# Fitting a two-helix minibinder to ribosome-binding factor A

The surface this binder covers on ribosome-binding factor A runs from a set of β-strands and their neighbouring loops onto a helical stretch lined with hydrophobic side chains. Acidic residues dot the strands and loops. The binder, 88 residues long, lays two helices across this ground.

Target sequence: MAKQAKHFSRSDRVAQQLQRDTAELIRAELDHPKASLITITDVEVTRDYSHAKIFYTFLGTPEDAKSIAEKLEAAKGFIRSQLARGISLFKMPELHFEYDHSVERGMALDSLIQQAVSTSAPLDDDEAAAGDHDADAEPKQEG

Starting binder: NLIKKLKKYLKKYKKEYREKRKGFLKAKKRLIKKALTTKDPELKKFYLEFIKKLKREYRRYMRRYRRLYKFIRKKLKEEEKKEKEKNQ

Predicted starting complex, target first:
């Protein structure tokens, strides 16, 4: 490849807009006293735009986490209707709210890390416990 | 009590991020070394594809972590401001 251009697919742009708009709508309109503790961490849209999976976390108590999930489910139609006003798609995706365990647990990433460590014959692996000075740094983007 | 809880979340997620970053860099280094030293072309292809998959999952984790971290920091600043105003 002689040239490398930064390309955001249309589905990536739609996912980013849905993430921003859903986060704002929940903050402004969701009828729950602890809605301000919800974070929309990611949105994944199918290729044909028929479905959108909206990942969220909640920073409240476990008791409230269940009521948050129920409130989001009950509000799906309202949220979809409001989002459709800001999206120029032929058809608005069906919404699916899913609690995001990936930051808390990192299970998919951990699985790949473990597979990488366990593949093929053993290497002489010195675990360089290099002193990381990175106490308060934000995560760096790898690109 | 929210301030204390938010600080606890920041500490927890930062620790987990550091562990994930360390694991990712180690795994990537190991796979690159294997890809460069293997003589079997099919195994080399396997390692290169594994690196791509590992990088993709790490970017997904990082995107989600950045959004959550930024949110918690913003919320913590808001709550600390409220606490100072309450003490006036």
């Amino acid at each position: 490849m002689a040239k490398q251009a930064k390309h955001f697919s249309r589905s990536d742009r739609v996912a980013q807009q849905l993430q921003r708009d859903t986060a704002e709508l929940i903050r402004a309109e969701l009828d729950h006293p602890k809605a301000s503790l919800i974070t929309i961490t990611d949105v994944e849209v199918t290729r044909d735009y028929s479905h959108a999976k909206i990942f969220y976390t909640f920073l409240g108590t476990p008791e409230d986490a269940k009521s948050i999930a129920e409130k989001l489910e009950a509000a799906k139609g309202f949220i979809r209707s409001q989002l459709a006003r800001g999206i120029s798609l032929f058809k608005m995706p069906e919404l699916h709210f899913e609690y995001d365990h990936s930051v808390e647990r990192g299970m998919a990433l951990d699985s790949l890390i473990q597979q990488a460590v366990s593949t093929s014959a053993p290497l002489d692996d010195d675990e360089a416990a290099a002193g990381d000075h990175d106490a308060d740094a934000e995560p760096k983007q790898e690109g | 009590n929210l301030i204390k809880k938010l600080k606890k979340y920041l500490k927890k997620y930062k620790k987990e991020y550091r562990e994930k970053r360390k694991g990712f860099l180690k795994a990537k280094k190991r796979l690159i070394k294997k890809a460069l030293t293997t003589k079997d072309p099919e195994l080399k292809k396997f390692y290169l594809e594994f690196i791509k998959k590992l990088k993709r999952e790490y970017r997904r984790y990082m995107r989600r972590y950045r959004r959550l971290y930024k949110f918690i920091r913003k919320k913590l600043k808001e709550e600390e401001k409220k606490e100072k105003e309450k003490n006036q």

Every structure and binding change described here is computed, not measured. Each variant is compared with the working design, the best binder up to that point, and residues being replaced always belong to the binder.

## The target's helical face and strands

Does L31Y/R63E give the binder better affinity? Leu31 rests on target Ala116, and Arg63 forms a salt bridge with target Asp42.

Prediction: no, far poorer affinity, with no reliable binding arrangement. Glutamate might repel Asp42, and tyrosine might crowd Ala116, but their effects cannot be separated.

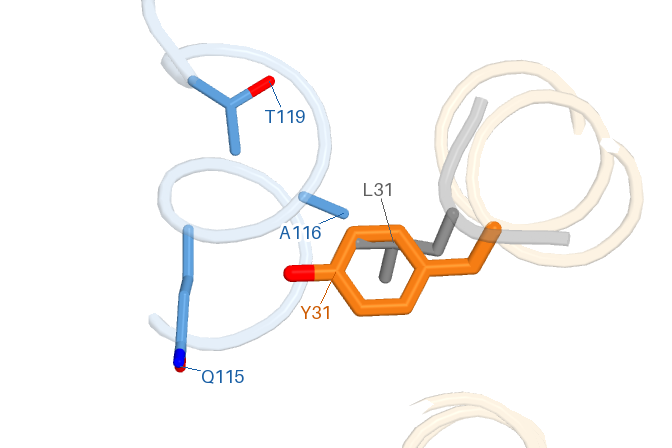
L31Y near target Gln115, Ala116 and Thr119, with the old side chain gray, the new one orange and target residues blue. In every panel, a dashed line is a polar contact in that particular model; only those that persist from model to model count as bonds in the text.

Does binding survive Y61E intact? Tyr61 lies against target Ser102, Val103 and Leu109.

Prediction: no, it weakens drastically, and the model cannot place the binder with confidence. This single replacement puts a charge where an aromatic ring covered a largely hydrophobic patch, probably sacrificing packing while making the site costly to bury.

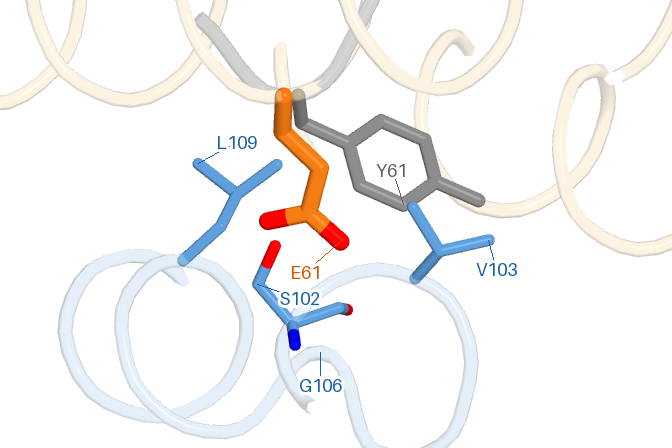
Y61E beside target Ser102, Val103 and Leu109.

Does the R18I/K28R/Y58F variant bind more tightly? Arg18 grazes target Asp136, Lys28 has no lasting partner, and Tyr58 touches target Leu109.

Prediction: no, about as tightly. Phe58 still meets Leu109, suggesting that the hydroxyl is dispensable. Neither Ile18 nor Arg28 engages the target, and binder Lys20 loses its packing against target Asp110.

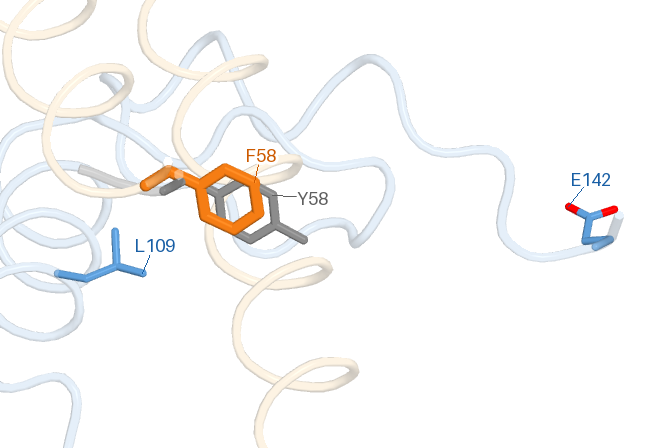
Y58F with target Leu109 and Glu142.

Could Y13F/R63K/F71V boost binding? Tyr13 contacts target Val103 and Glu104, Arg63 pairs with target Asp42, and Phe71 covers target Leu37, Thr39 and Leu59.

Prediction: no, it likely reduces binding sharply, leaving no dependable pose. Valine may be too short to fill the ring's place, though the lost hydroxyl or the altered Asp42 pairing could also be responsible.

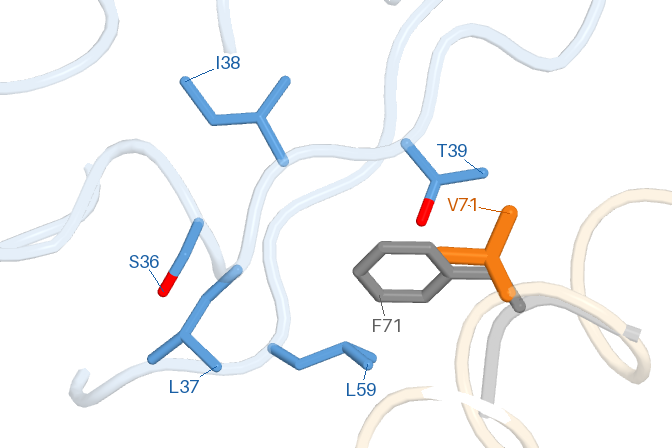
F71V, overlaid on the earlier design's pose, near target Leu37, Thr39 and Leu59.

Is the F50V/R63N variant going to bind worse? Phe50 sits on target Leu112, Gln115 and Ala116, while Arg63 supplies its bridge to target Asp42.

Prediction: yes, much worse, and its placement becomes uncertain. Shrinking a hydrophobic contact and removing a charge pair could each hurt. The starting design stays in place.

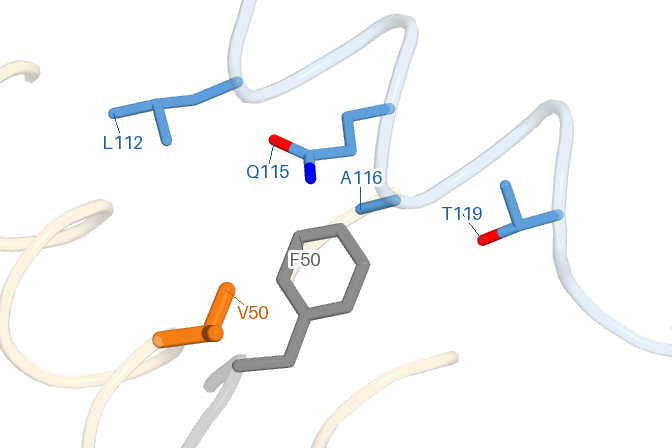
F50V facing target Leu112, Gln115 and Ala116.

## The two ends of the interface

What happens to affinity with R30H/R60K/F71H? Arg30 touches target Val117 and Leu123, Arg60 pairs with target Glu44, and Phe71 lies over target Leu37, Thr39 and Leu59.

Prediction: affinity rises, and this becomes the working design. In a shifted pose, His71 hydrogen-bonds to Thr39 and to the backbone of target Ser36 and Ile38. Lys60 keeps the Glu44 bridge, His30 only brushes the target, and binder Arg67 gains a hydrogen bond to target Gln19. A polar ring plausibly suits the exposed backbone here, although the gain belongs to all three replacements together.

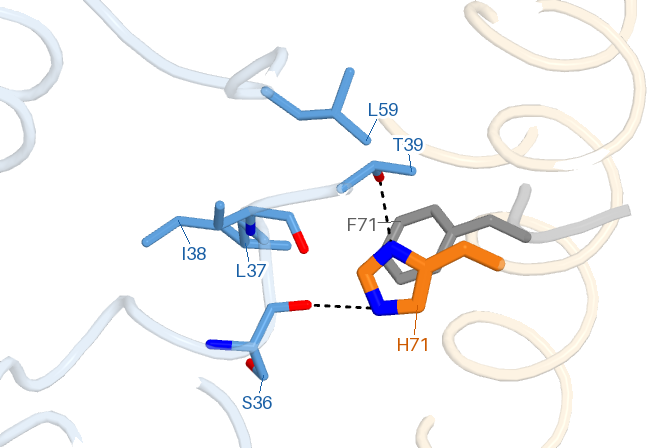
F71H alongside target Ser36, Ile38 and Thr39.

Does A27G/E42K give better affinity than the new working design? Ala27 touches target Ile113, and binder Glu42 makes no regular contact.

Prediction: yes, better affinity, so both replacements are kept. The binder shifts again: Gly27 skims target Ala116 and Val117, and Lys42 remains unengaged. Binder Lys26 now meets Val117 and binder Leu54 meets Ile113, while binder Lys20 loses some packing. Removing a methyl group may let the helices settle differently, or the charge reversal may suit an acidic target.

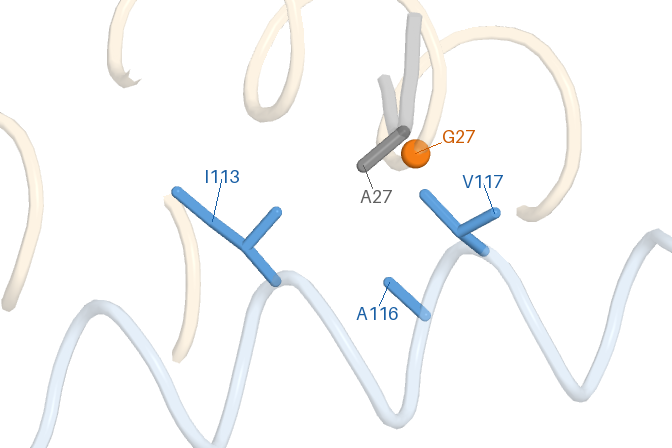
A27G opposite target Ile113, Ala116 and Val117.

## Around target Val103

Does binding survive K34E/R64L/L68I intact? Lys34 hydrogen-bonds to the backbone of target Thr119, and Leu68 touches target Thr39 and Val103. Arg64 bridges target Asp42, Glu44 and Asp100, hydrogen-bonds to Ser102, and leans on Thr41 and Phe55.

Prediction: no, it weakens severely, and no convincing complex emerges. Leucine cannot reproduce the arginine's polar network, making it the leading suspect among the three.

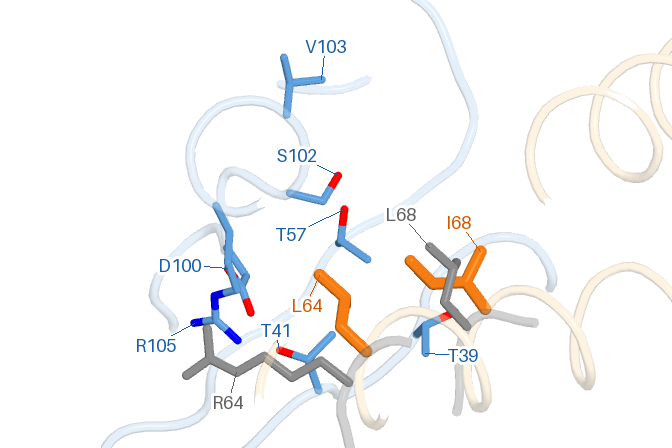
R64L/L68I near target Thr39, Thr41, Asp100, Ser102 and Val103.

Does the E16I variant bind more tightly? Glu16 makes only glancing contact with target Val103.

Prediction: yes, more tightly, and Ile16 joins the working design. It packs against target Glu104, which gains a salt bridge from binder Lys12. Binder Lys20 also hydrogen-bonds to the backbone of target Arg105. Removing a negative charge beside Glu104 probably eases repulsion and frees Lys12 to pair with the target.

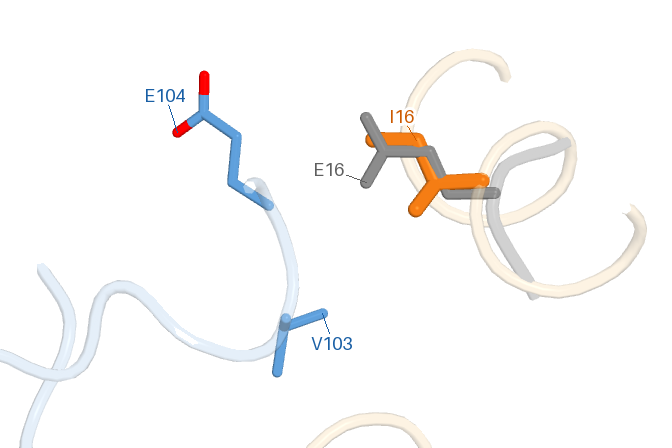
E16I beside target Val103 and Glu104, with the old binder overlaid on the new pose.

## Target Thr119 and the preceding helix

Could K34L/F46Y boost binding? In the working design, Lys34 lightly touches target Thr119 and Ser120, and Phe46 just reaches Thr119.

Prediction: no, binding likely stays level. Leu34 settles on Thr119, while Tyr46 finds no consistent partner. This rim of the interface seems to offer little reward for extra packing.

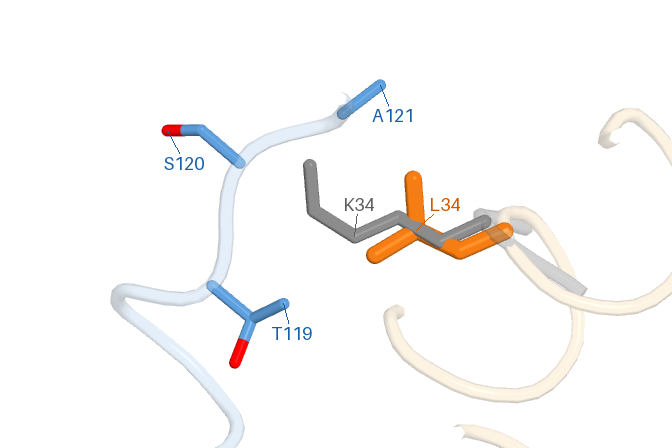
K34L near target Thr119, Ser120 and Ala121.

Is F46Y alone going to make binding worse? The original phenylalanine has only its faint contact with target Thr119.

Prediction: no, binding is about equal. The pose shifts and Tyr46 lies against target Pro122. Aromatic rings often pack well on proline, but this pairing brings no apparent benefit.

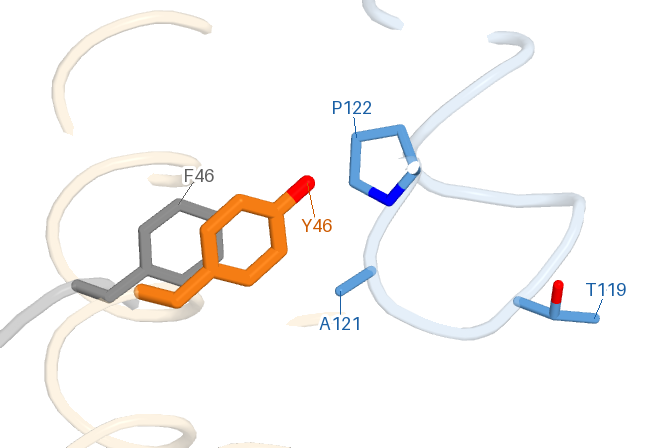
F46Y with target Thr119, Ala121 and Pro122.

What happens to affinity with I32V/F46Y/E57V? Ile32 has no stable target contact, Phe46 grazes target Thr119, and Glu57 lies against target Leu112.

Prediction: affinity holds steady. Val57 spreads over target Ala108, Leu109 and Leu112, Tyr46 again meets target Pro122, and Val32 stays uninvolved. Binder Leu54 loses target Ile113, so packing gained in one place may be offset in another. The working design is unchanged.

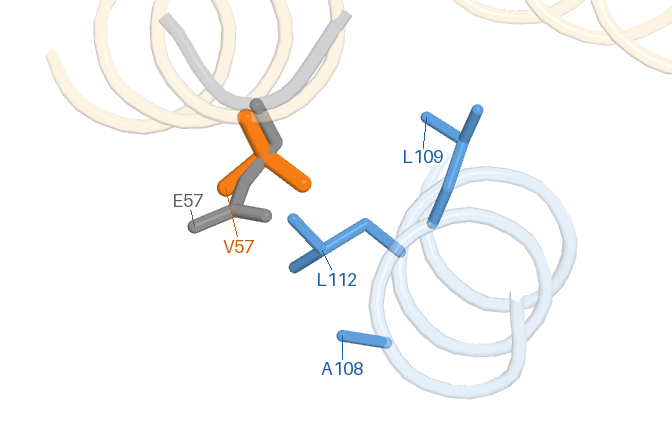
E57V against target Ala108, Leu109 and Leu112.

## The acidic patch and the periphery

Does R63Y give the binder better affinity? Arg63 is salt-bridged to target Asp42.

Prediction: no, poorer affinity. Tyr63 touches Asp42 but cannot balance its charge. As the pose shifts, binder Arg67 loses both its own Asp42 bridge and its hydrogen bond to the backbone of target Thr41, and binder Tyr61 loses one to the backbone of target Val103. Arg63 therefore appears to help position its neighbours.

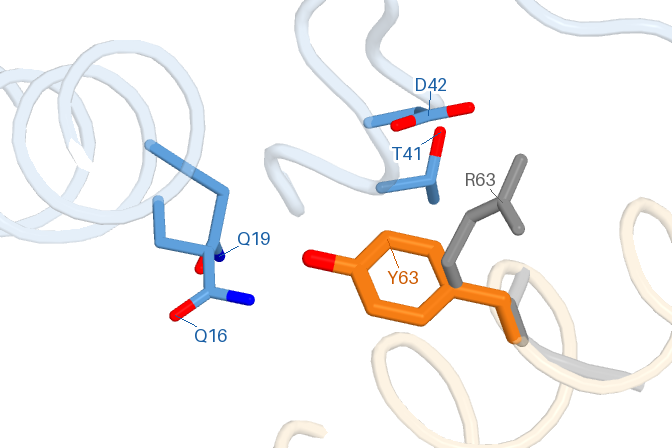
R63Y near target Gln19, Thr41 and Asp42, with the old binder overlaid on the new pose.

Does binding survive L6K/R64Q intact? Leu6 scarcely touches target Leu59, whereas Arg64 ties together target Asp42, Glu44, Asp100 and Ser102.

Prediction: no, it weakens greatly, with no trustworthy pose. Glutamine can form hydrogen bonds but is shorter and uncharged, which likely leaves the acidic cluster unsatisfied. Lys6 may contribute too.

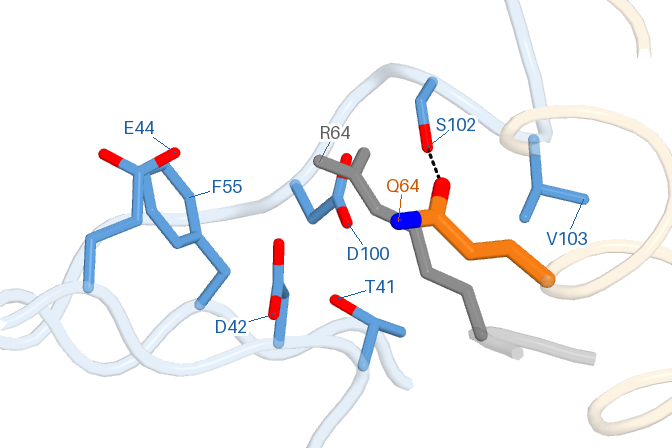
R64Q amid target Asp42, Glu44, Asp100 and Ser102.

Does the variant with K34L alone bind more tightly? Lys34 sits at the fringe of target Thr119 and Ser120.

Prediction: no, just as tightly. In a shifted pose, Leu34 packs on Thr119 and target Ala121, and binder His30 hydrogen-bonds to the Thr119 backbone. The loop may be too flexible for these contacts to pay off.

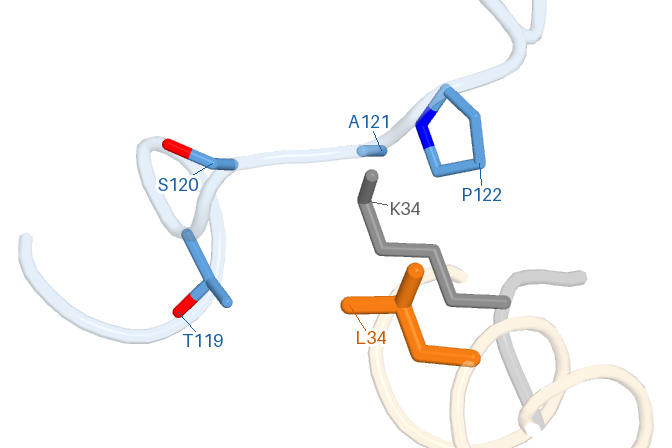
K34L beside target Thr119, Ala121 and Pro122.

Could E78M boost binding? Glu78, on the binder's second helix, has no persistent contact with the target.

Prediction: no, binding likely stays level. Met78 finds no partner either, as might be expected outside the interface.

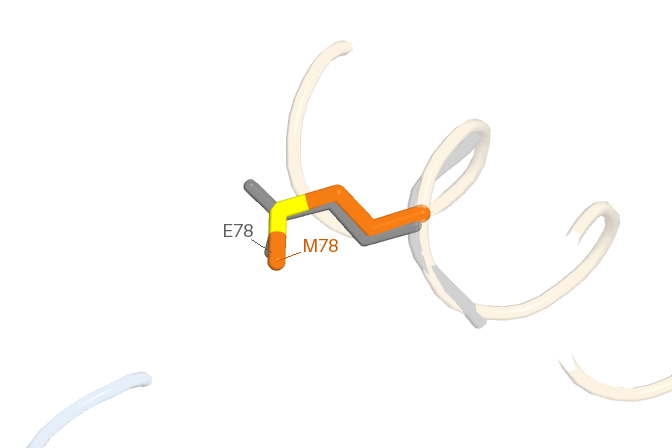
E78M, with the old binder overlaid on the new pose and no target residue close enough to draw.

Is the L43M/R64Y variant going to bind worse? Leu43 does not engage the target, while Arg64 holds its bridges to target Asp42, Glu44 and Asp100.

Prediction: yes, far worse, and the binder has no well-defined placement. Tyrosine brings bulk and a hydroxyl but no positive charge. Its pairing with L43M leaves some doubt, yet the result echoes those with leucine and glutamine at position 64.

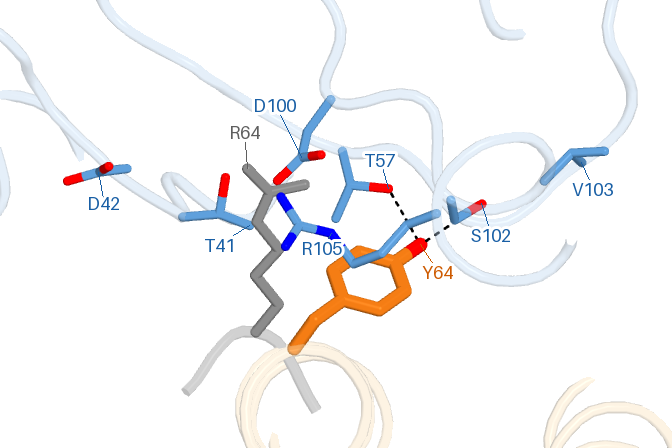
R64Y near target Thr41, Asp42, Asp100 and Ser102.

## The resulting complex

The best design overall combines E16I/A27G/R30H/E42K/R60K/F71H. It is predicted to bind far better than the starting binder, through a confidently modelled interface.

Final binder: NLIKKLKKYLKKYKKIYREKRKGFLKGKKHLIKKALTTKDPKLKKFYLEFIKKLKREYRKYMRRYRRLYKHIRKKLKEEEKKEKEKNQ

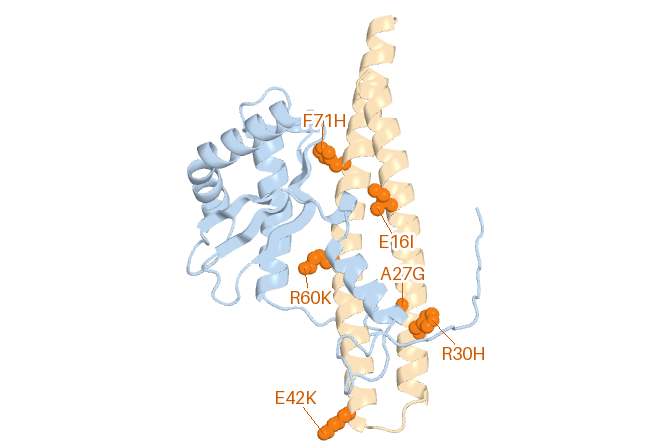
The whole final complex, with the target pale blue, the binder pale orange and side chains that differ from the start as orange spheres.

## What this target wants

The predictions favor positive charge facing the target's acidic patch. Binder Arg64 reaches Asp42, Glu44 and Asp100, Arg63 and Arg67 add to the grip on Asp42, and position 60 can meet Glu44 with lysine. Every variant replacing Arg63 or Arg64 is predicted to bind worse, although only R63Y isolates the effect.

They also favor hydrophobic cover along the target's helical face: Tyr61 over Val103 and Leu109, a ring at binder position 58, and Phe50 and Leu54 toward the stretch from Leu112 to Ala116. Glutamate at position 61 is something to avoid, and variants with valine in place of the rings at 50 or 71 fare badly too.

At the margins, the clearest modelled gain comes from isoleucine instead of glutamate at binder position 16, beside target Glu104. His71, bonding to the target's backbone at Ser36 and Ile38, and the small Gly27 are favored as parts of their combinations. Extra packing on the Thr119 loop earns little, so the predictions put the priority on preserving the arginine network and the hydrophobic cover beside it.